User: The target is a phage tail assembly protein from Leifsonia, possibly just one domain.

Target sequence: MAEIDITPAEKREPLIINYGEMRVGPLPGSAPSELLTIIDSIPKPKVMAGKQKESYENLVASATGSFLYDRVIPADQKALLDLDDIRLILPAWMKYVKLGES

Starting nanobody, numbered sequentially along the chain: QVQLQESGGGLVQAGGSLRLSCTASGRTSSILLDGWFRQAPGKDREFVAAITRSLGETDNAGSVKGRFTISRDNAKNTVYLQMNSLKPEDTAVYYCAALFADRGRPPNVDLYWGQGTQVTVSS

Co-folded model of the target and the binder:
């Protein structure tokens, strides 16, 4: 009989981002599995370099930002935030959950 | 769960313009992002442009930046690709795509594709 052990990844504390006078969050401290699956679904160029790599990374960022706004940000906060706000919040959250680092 | 129908392809002279349309049906409320890809004969499918559903953020591949504009009509569930200053190297089959993500464990995530529409740019 073969058995394996799978250890769940350790999760960081939820994140609150102080955005001016607004407290955005709580946001997940680790990348949700739905988001990882979304990123995996995005076609990678055969040559991961130059402009093709840049385009791929931008598309991943756009998909991640759409996920953050639609599925992660608390409903009562969504109406207070626009695209410019998300563009500033997203990199901070991605860095915290270690997305986009190879 | 999502069906995509492209239209608007055709033959156009270099320097000309063309607008592609892609209408989505089915469970469109689960779409996070719409996009366009293209595939020239003998080449890999490559990204062209994308637009996010709720906030309307757009993104373009470097090769089409400044010439192509993606936009969306939410009421019609239709995404457009306005192609200006067309070059022969833009000749390809253009595919619309929709990033579908439904909640769950495991997540129900798919990238849906249209059938493709031919764009041919003559010298």
């Amino acid at each position: 009989m073969a058995e394996i052990d799978i250890t769940p990844a350790e999760k960081r504390e939820p994140l609150i981002i102080n955005y001016g006078e607004m407290r955005v969050g709580p946001l997940p401290g680790s990348a949700p599995s739905e988001l990882l699956t979304i990123i995996d679904s995005i076609p990678k160029p055969k040559v991961m370099a130059g402009k093709q790599k840049e385009s791929y990374e931008n598309l991943v960022a756009s998909a991640t930002g759409s996920f953050l706004y639609d599925r992660v940000i608390p409903a009562d906060q969504k109406a207070l935030l626009d695209l410019d706000d998300i563009r500033l919040i997203l990199p901070a959250w991605m860095k915290y959950v270690k997305l986009g680092e190879s | 769960q999502v069906q995509l129908q492209e239209s608007g392809g055709g033959l156009v002279q270099a320097g000309g313009s063309l607008r592609l349309s892609c209408t989505a049906s089915g469970r469109t409320s689960s779409i996070l992002l719409d996009g366009w890809f293209r595939q020239a004969p003998g080449k890999d499918r490559e990204f062209v442009a994308a637009i996010t559903r709720s906030l309307g953020e757009t993104d373009n591949a470097g090769s089409v930046k400044g010439r192509f504009t993606i936009s969306r009509d939410n009421a019609k569930n239709t995404v457009y690709l306005q192609m200006n200053s067309l070059k022969p190297e833009d000749t390809a089959v253009y595919y619309c795509a929709a990033l579908f993500a439904d909640r769950g464990r495991p997540p129900n995530v798919d990238l849906y594709w249209g059938q493709g529409t031919q764009v041919t740019v003559s010298s």

Expert: Every structure and outcome here is a computed prediction, not a laboratory measurement.

User: Do leucine 33 to tryptophan and valine 109 to histidine improve the binder's affinity?

Expert: No, predicted affinity drops sharply. Leu33 in CDR1 rests against the target's helical Leu59, Ser62 and Ala63, while Val109 in CDR3 meets target Thr37 and Ile38. With both changed, no reliable pose emerges. The larger rings may crowd these patches, though either could be responsible.

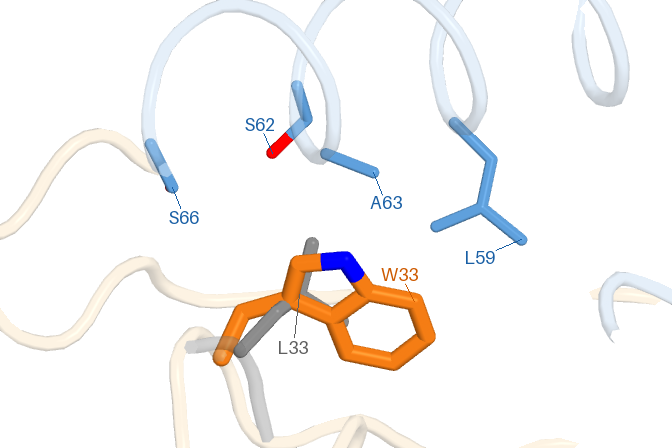
Leucine 33 to tryptophan beside target Leu59, Ser62 and Ala63, with the old side chain gray, the new orange and target residues blue. Dashes in these pictures mark polar contacts in a single prediction; the text goes by what most predictions agree on, which may be fewer bonds.

User: Will a candidate with arginine 105 to isoleucine and proline 107 to glycine bind worse?

Expert: No, it is predicted to bind better, and becomes the best design so far. In CDR3, position 105 has no stable contact either way, and Gly107 only grazes target Glu34, which proline rested against. Elsewhere, binder Ser30 gains a backbone hydrogen bond to target Arg71 and Leu32 settles against target Ser66, while Asp59 leaves target Asn58. A more flexible loop may let the binder seat better.

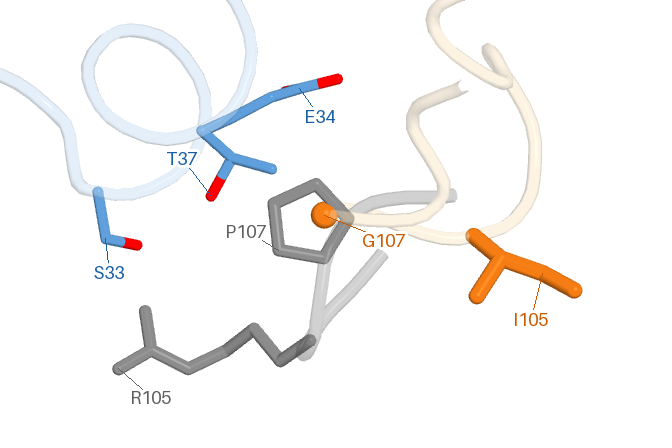
Proline 107 to glycine and arginine 105 to isoleucine, with target Ser33, Glu34 and Thr37.

User: Arginine 53 to tryptophan with aspartate 102 to serine would impair recognition. True?

Expert: True, predicted recognition suffers badly. Position 53 in CDR2 only brushes target Ser66 before and after, and position 102 in CDR3 loses a faint touch on target Arg71. The damage seems indirect: despite new contacts from binder Asp110 and Leu111, Ser30 loses its hydrogen bond and Val109 leaves target Thr37 and Ile38.

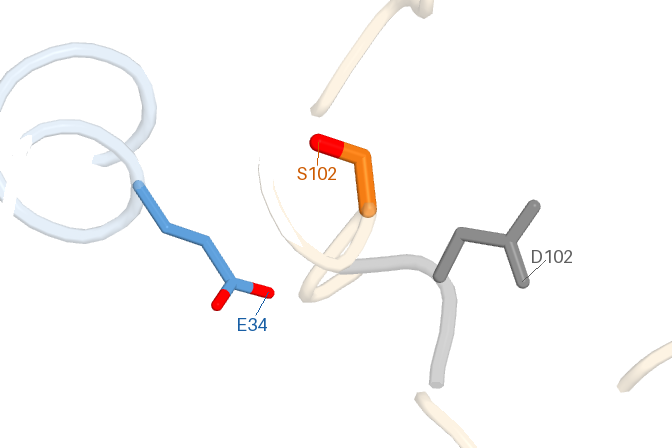
Aspartate 102 to serine, with target Glu34.

User: Would serine 30 to aspartate, alanine 101 to valine and leucine 111 to methionine strengthen the grip?

Expert: Yes, modelled binding strengthens, making this the best design so far. Asp30 and Val101 keep their backbone hydrogen bonds to target Arg71. Val101 also nestles against that residue and target Glu34, Ile38 and Phe67, plausibly filling a partly hydrophobic space that alanine leaves open. Position 111 moves from target Pro43 to Ile42, and binder Glu57 and Asp59 engage target Ser62. The credit belongs to the changes together.

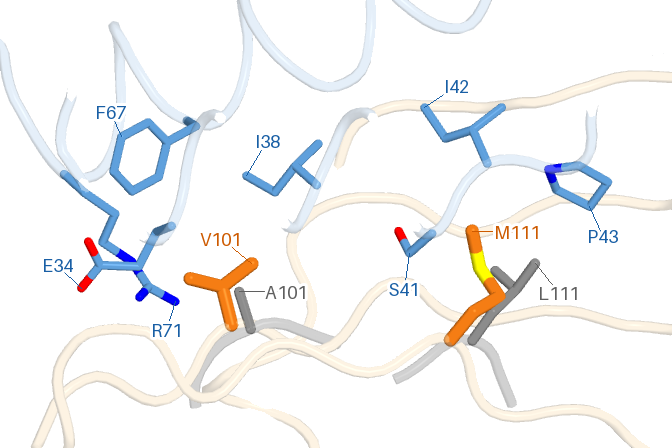
Alanine 101 to valine and leucine 111 to methionine, with target Glu34, Ile38, Ile42, Pro43, Phe67 and Arg71.

User: Does affinity improve with glycine 104 to aspartate and asparagine 108 to aspartate?

Expert: No, predicted affinity is steady, so neither is kept. These CDR3 positions have no lasting target contact before or after, which probably leaves the added charges in solvent.

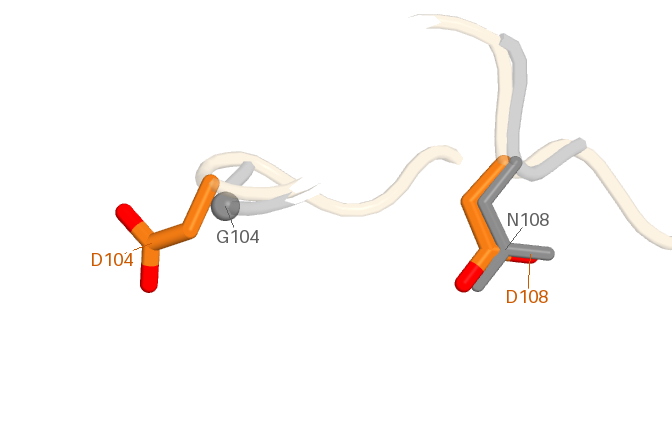
Glycine 104 to aspartate and asparagine 108 to aspartate, with no target residue close enough to draw.

User: Is binding worse with leucine 33 to phenylalanine and leucine 99 to valine?

Expert: Yes, much worse in the prediction. Phe33 keeps target Ala63 but gives up Leu59 and Ser62, while Val99 in CDR3 still reaches target Ile38, as leucine does. Binder Thr52 and Glu57 lose their packing against target Ser62, and Asp30 loses its hydrogen bond. A flat ring may fit this helix less well than leucine, although the shorter valine could contribute.

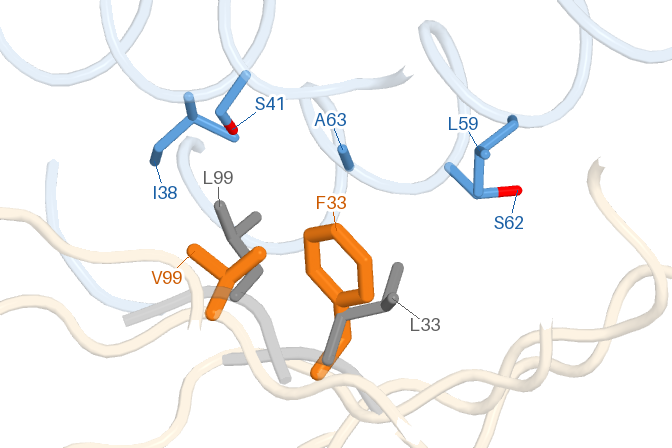
Leucine 33 to phenylalanine and leucine 99 to valine, with target Ile38, Leu59, Ser62 and Ala63.

User: True or false: leucine 99 to glycine plus methionine 111 to glycine would impair recognition?

Expert: True, predicted recognition is severely impaired. Leu99 covers target Ile38 and Met111 covers target Ile42, whereas the double glycine yields no dependable pose. Removing both side chains presumably strips away hydrophobic contact and loosens the ends of CDR3.

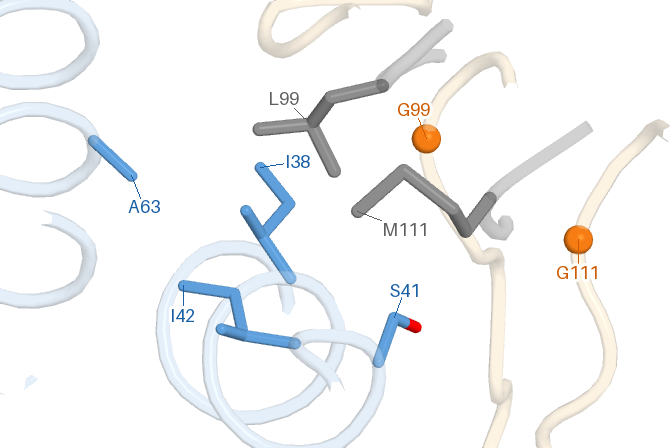
Leucine 99 to glycine and methionine 111 to glycine, with target Ile38, Ser41 and Ile42.

User: Would the binder hold tighter with glutamate 57 to isoleucine and leucine 99 to asparagine?

Expert: No, the predicted grip weakens greatly. Glu57 in CDR2 forms a salt bridge with target Arg87, hydrogen bonds to Ser62 and lies against Leu83. Isoleucine can make neither polar interaction, and asparagine is a poor chemical match for target Ile38. Either mismatch could explain why the candidate cannot be placed with confidence.

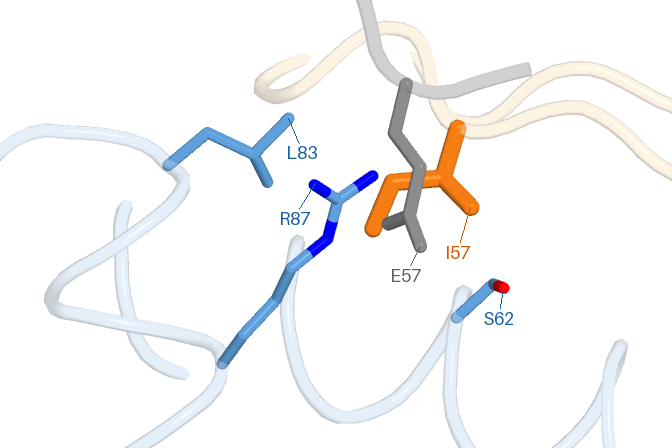
Glutamate 57 to isoleucine, with target Ser62, Leu83 and Arg87.

User: Can you tell me whether aspartate 34 to threonine and phenylalanine 100 to serine improve affinity?

Expert: Yes, predicted affinity improves, and this becomes the best design so far. Neither binder position, 34 in CDR1 or 100 in CDR3, holds a steady target contact before or after, so contacts do not explain it. Both adjoin interface residues and might influence how the loops sit.

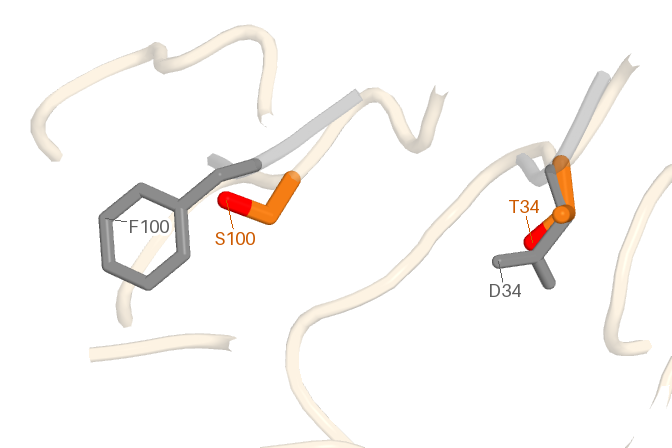
Aspartate 34 to threonine and phenylalanine 100 to serine, with no target residue near enough to show.

User: Is the candidate with leucine 32 to arginine and aspartate 102 to tryptophan going to bind worse?

Expert: Yes, it is expected to bind far worse. Leu32 in CDR1 tucks against target Ser66, Phe67 and Asp70, with a backbone hydrogen bond to Ser66, while Asp102 merely skims target Arg71. After the changes, the pose is unresolved. Burying a charge beside Phe67 is a likely cost, though tryptophan's bulk may also matter.

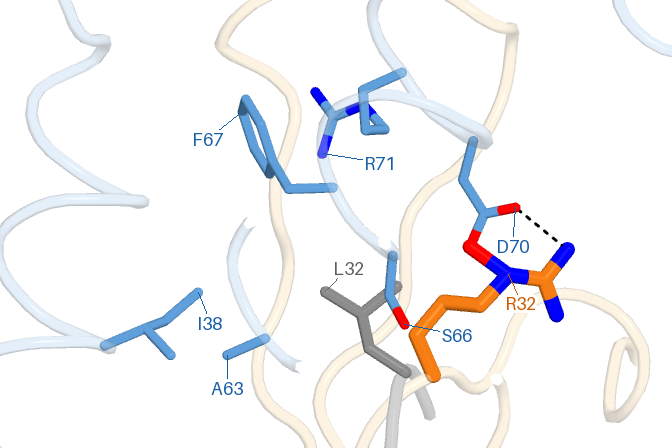
Leucine 32 to arginine, with target Ser66, Phe67, Asp70 and Arg71.

User: Alanine 50 to glycine, leucine 55 to phenylalanine and valine 101 to histidine would impair recognition. Is that so?

Expert: Yes, the prediction is a large loss. Ala50 hardly meets target Leu59, but Leu55 in CDR2 sits among target Tyr69, Asp82, Leu83 and Ile86, and Val101 fits against target Glu34, Ile38 and Phe67. No trustworthy pose remains. Rings may be too large for one or both of these niches.

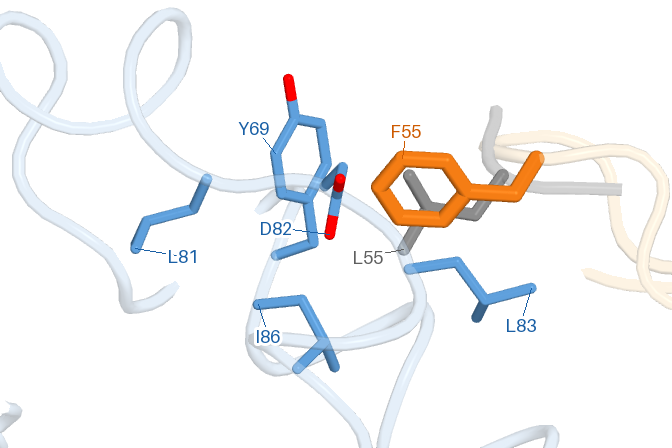
Leucine 55 to phenylalanine, with target Tyr69, Asp82, Leu83 and Ile86.

User: Would leucine 33 to valine with aspartate 102 to leucine strengthen the grip?

Expert: No, modelled binding weakens greatly. Like phenylalanine, Val33 retains only target Ala63, and Leu102 just brushes target Glu34 instead of Arg71. Binder Asp30 and Glu57 lose hydrogen bonds, despite some new CDR3 packing. With both larger and smaller replacements faring poorly, position 33 seems to need leucine's shape, although it never changes alone.

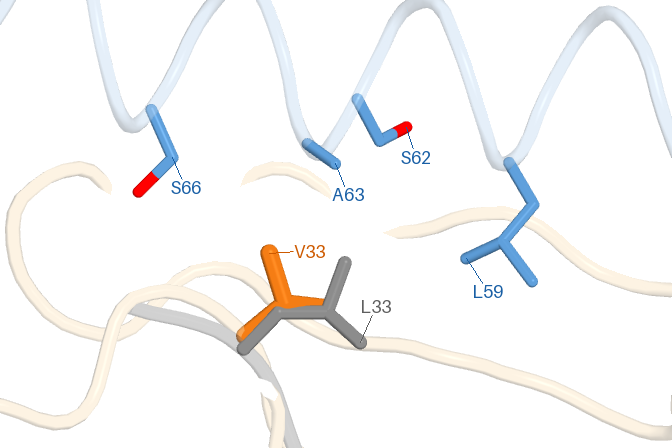
Leucine 33 to valine, with target Leu59, Ser62 and Ala63.

User: Do arginine 53 to serine and asparagine 108 to aspartate raise affinity?

Expert: No, computed affinity stays level, and neither is kept. Both positions lack persistent target contacts in either form. Arginine appears dispensable at 53, so the earlier loss involving tryptophan probably does not come from removing that charge.

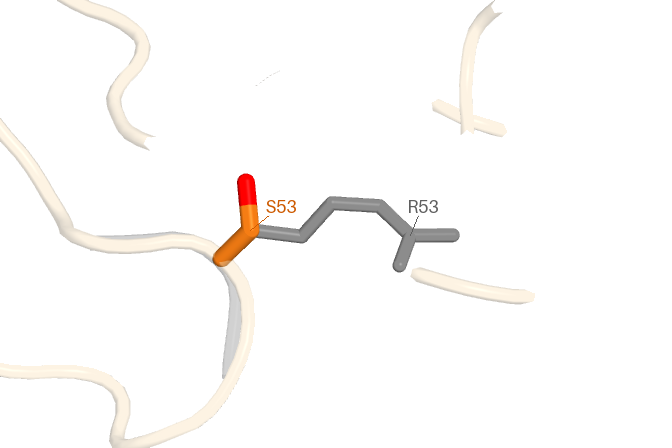
Arginine 53 to serine, with no target residue within drawing distance.

User: Will aspartate 30 to isoleucine and valine 109 to proline make binding worse?

Expert: Yes, predicted binding is worse. Ile30 lacks the backbone hydrogen bond to target Arg71, and Pro109 gives up valine's contacts with target Glu34, Thr37 and Ile38. Binder Val101 and Gly107 also lose backbone hydrogen bonds, which new packing elsewhere apparently cannot offset. Proline's constrained backbone may reshape CDR3.

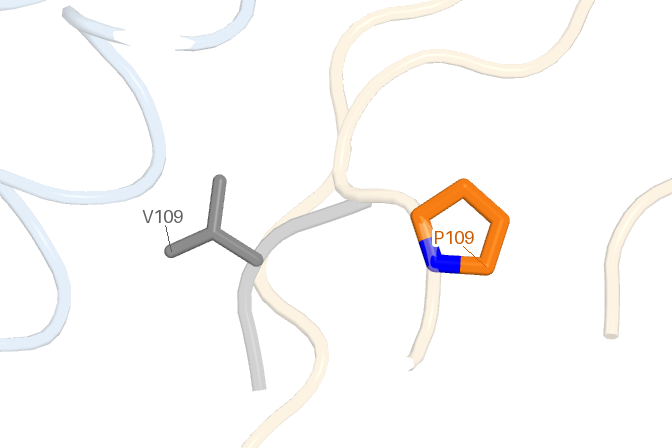
Valine 109 to proline, with the old binder laid onto the new pose and no target residue close enough to draw.

User: Aspartate 102 to serine with asparagine 108 to aspartate would impair recognition. True?

Expert: Not true; predicted recognition holds steady, and the best design so far stands. Ser102 loses only a marginal touch on target Arg71, and position 108 again has no regular partner. This points to Trp53 as the problem in the earlier Ser102 candidate, though the surrounding sequence now differs.

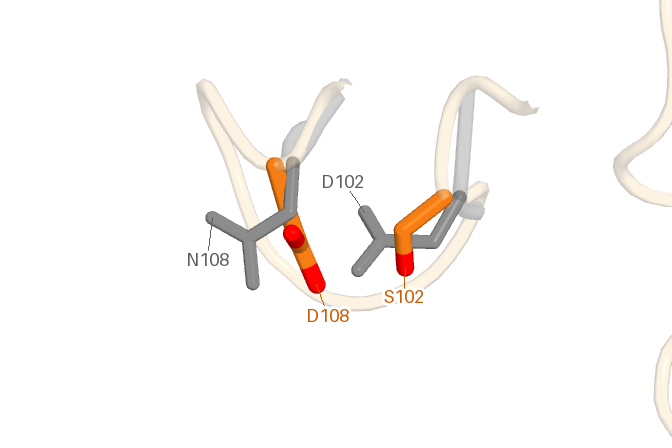
Aspartate 102 to serine and asparagine 108 to aspartate, with no target residue near enough to show.

User: Would serine 54 to threonine, leucine 99 to aspartate and arginine 103 to aspartate tighten the hold?

Expert: No, the predicted hold is far weaker. Thr54 in CDR2 keeps serine's contact with target Tyr69 and hydrogen bond to Asp70. Asp103 turns a like-charge encounter with target Arg71 into a salt bridge, while Asp99 abandons target Ile38 to hydrogen bond with Ser41. The pose shifts, costing binder Asp30 and Leu32 their backbone hydrogen bonds. The new polar pairs apparently cannot repay the disturbed fit.

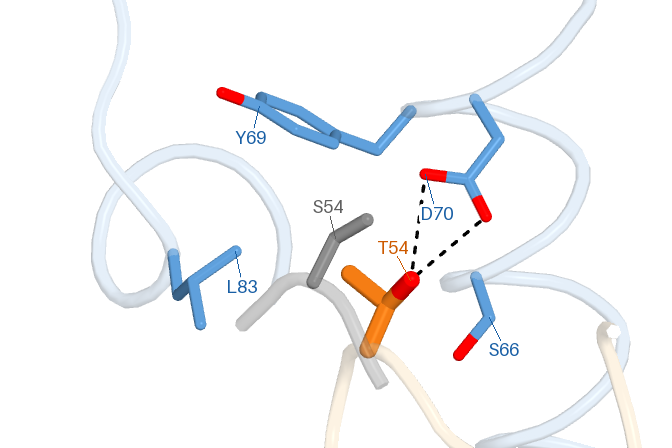
Serine 54 to threonine, with target Ser66, Tyr69 and Asp70.

User: Does affinity improve with glycine 107 to asparagine and methionine 111 to histidine?

Expert: No, predicted affinity drops. Asn107 hydrogen bonds to target Glu34, as the glycine backbone does by now, and also leans on it. However, His111 loses methionine's current contact with target Ser41, and framework Trp113 leaves target Pro43. That suggests the cost lies near position 111.

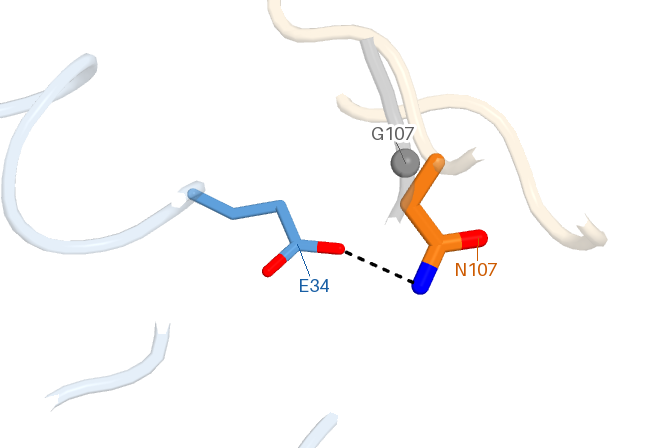
Glycine 107 to asparagine, with target Glu34.

User: Is binding worse with serine 29 to threonine, leucine 99 to proline and glycine 107 to lysine?

Expert: Yes, far worse by prediction. Position 29 in CDR1 still only grazes target Arg71, and Pro99 still meets target Ile38. Lys107 loses the bond to target Glu34 despite their opposite charges. Binder Asp30 and Glu57 also lose hydrogen bonds, and Leu33 leaves target Ser62, perhaps because an altered CDR3 unsettles the whole interface.

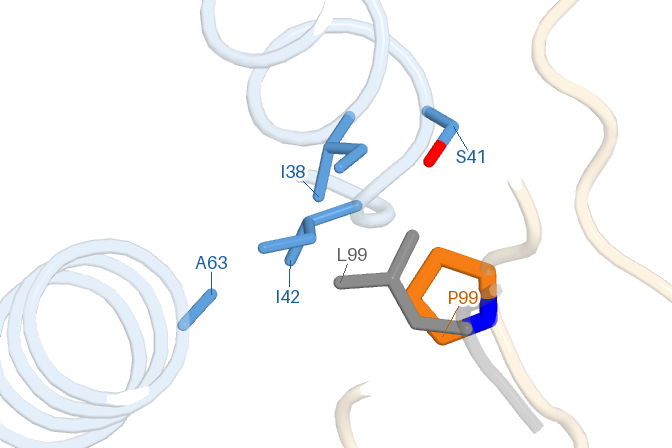
Leucine 99 to proline, with target Ile38, Ser41, Ile42 and Ala63.

User: Which design comes out best overall?

Expert: The one carrying Asp30, Thr34, Ser100, Val101, Ile105, Gly107 and Met111. It is predicted to bind far better than the starting nanobody, with a confidently modelled interface.

Final sequence: QVQLQESGGGLVQAGGSLRLSCTASGRTSDILLTGWFRQAPGKDREFVAAITRSLGETDNAGSVKGRFTISRDNAKNTVYLQMNSLKPEDTAVYYCAALSVDRGIPGNVDMYWGQGTQVTVSS

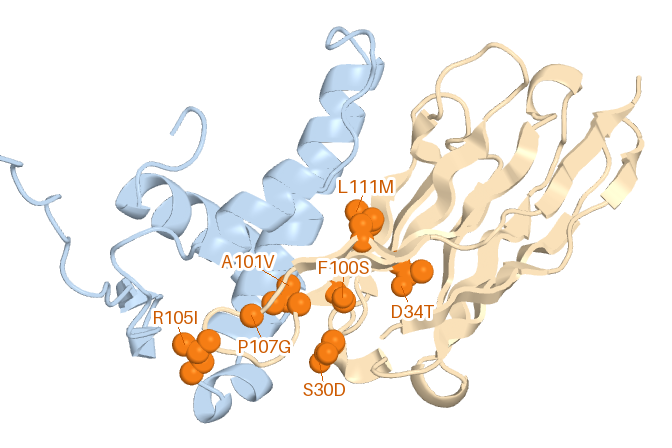
The whole final complex, with the target pale blue, the binder pale orange and side chains that differ from the start as orange spheres.

User: What does this target want from a binder?

Expert: The predictions favor aliphatic side chains fitted closely to its helices. Binder Leu32 meets target Phe67, Leu33 spans target Leu59 to Ala63, and Leu55 sits among target Tyr69, Leu83 and Ile86. Binder Leu99, Val101 and Val109 gather around target Ile38, with Met111 and Trp113 along target Ser41 to Pro43.

They also favor keeping the polar anchors: an acid at binder 57 for target Arg87, a small hydroxyl side chain at 54 for target Asp70, and backbone hydrogen bonds from binder 30 and 101 to target Arg71, from 32 to target Ser66, and from 107 to target Glu34. Binder positions 104 and 108 tolerate aspartate, and 53 and 102 tolerate serine.

They disfavor rings, charges or shortened side chains in place of the leucines, histidine at 101, 109 or 111, proline at 99 or 109, and bulky hydrophobic residues at 53 or 102. Since every candidate combines changes, these preferences at individual positions remain inferences.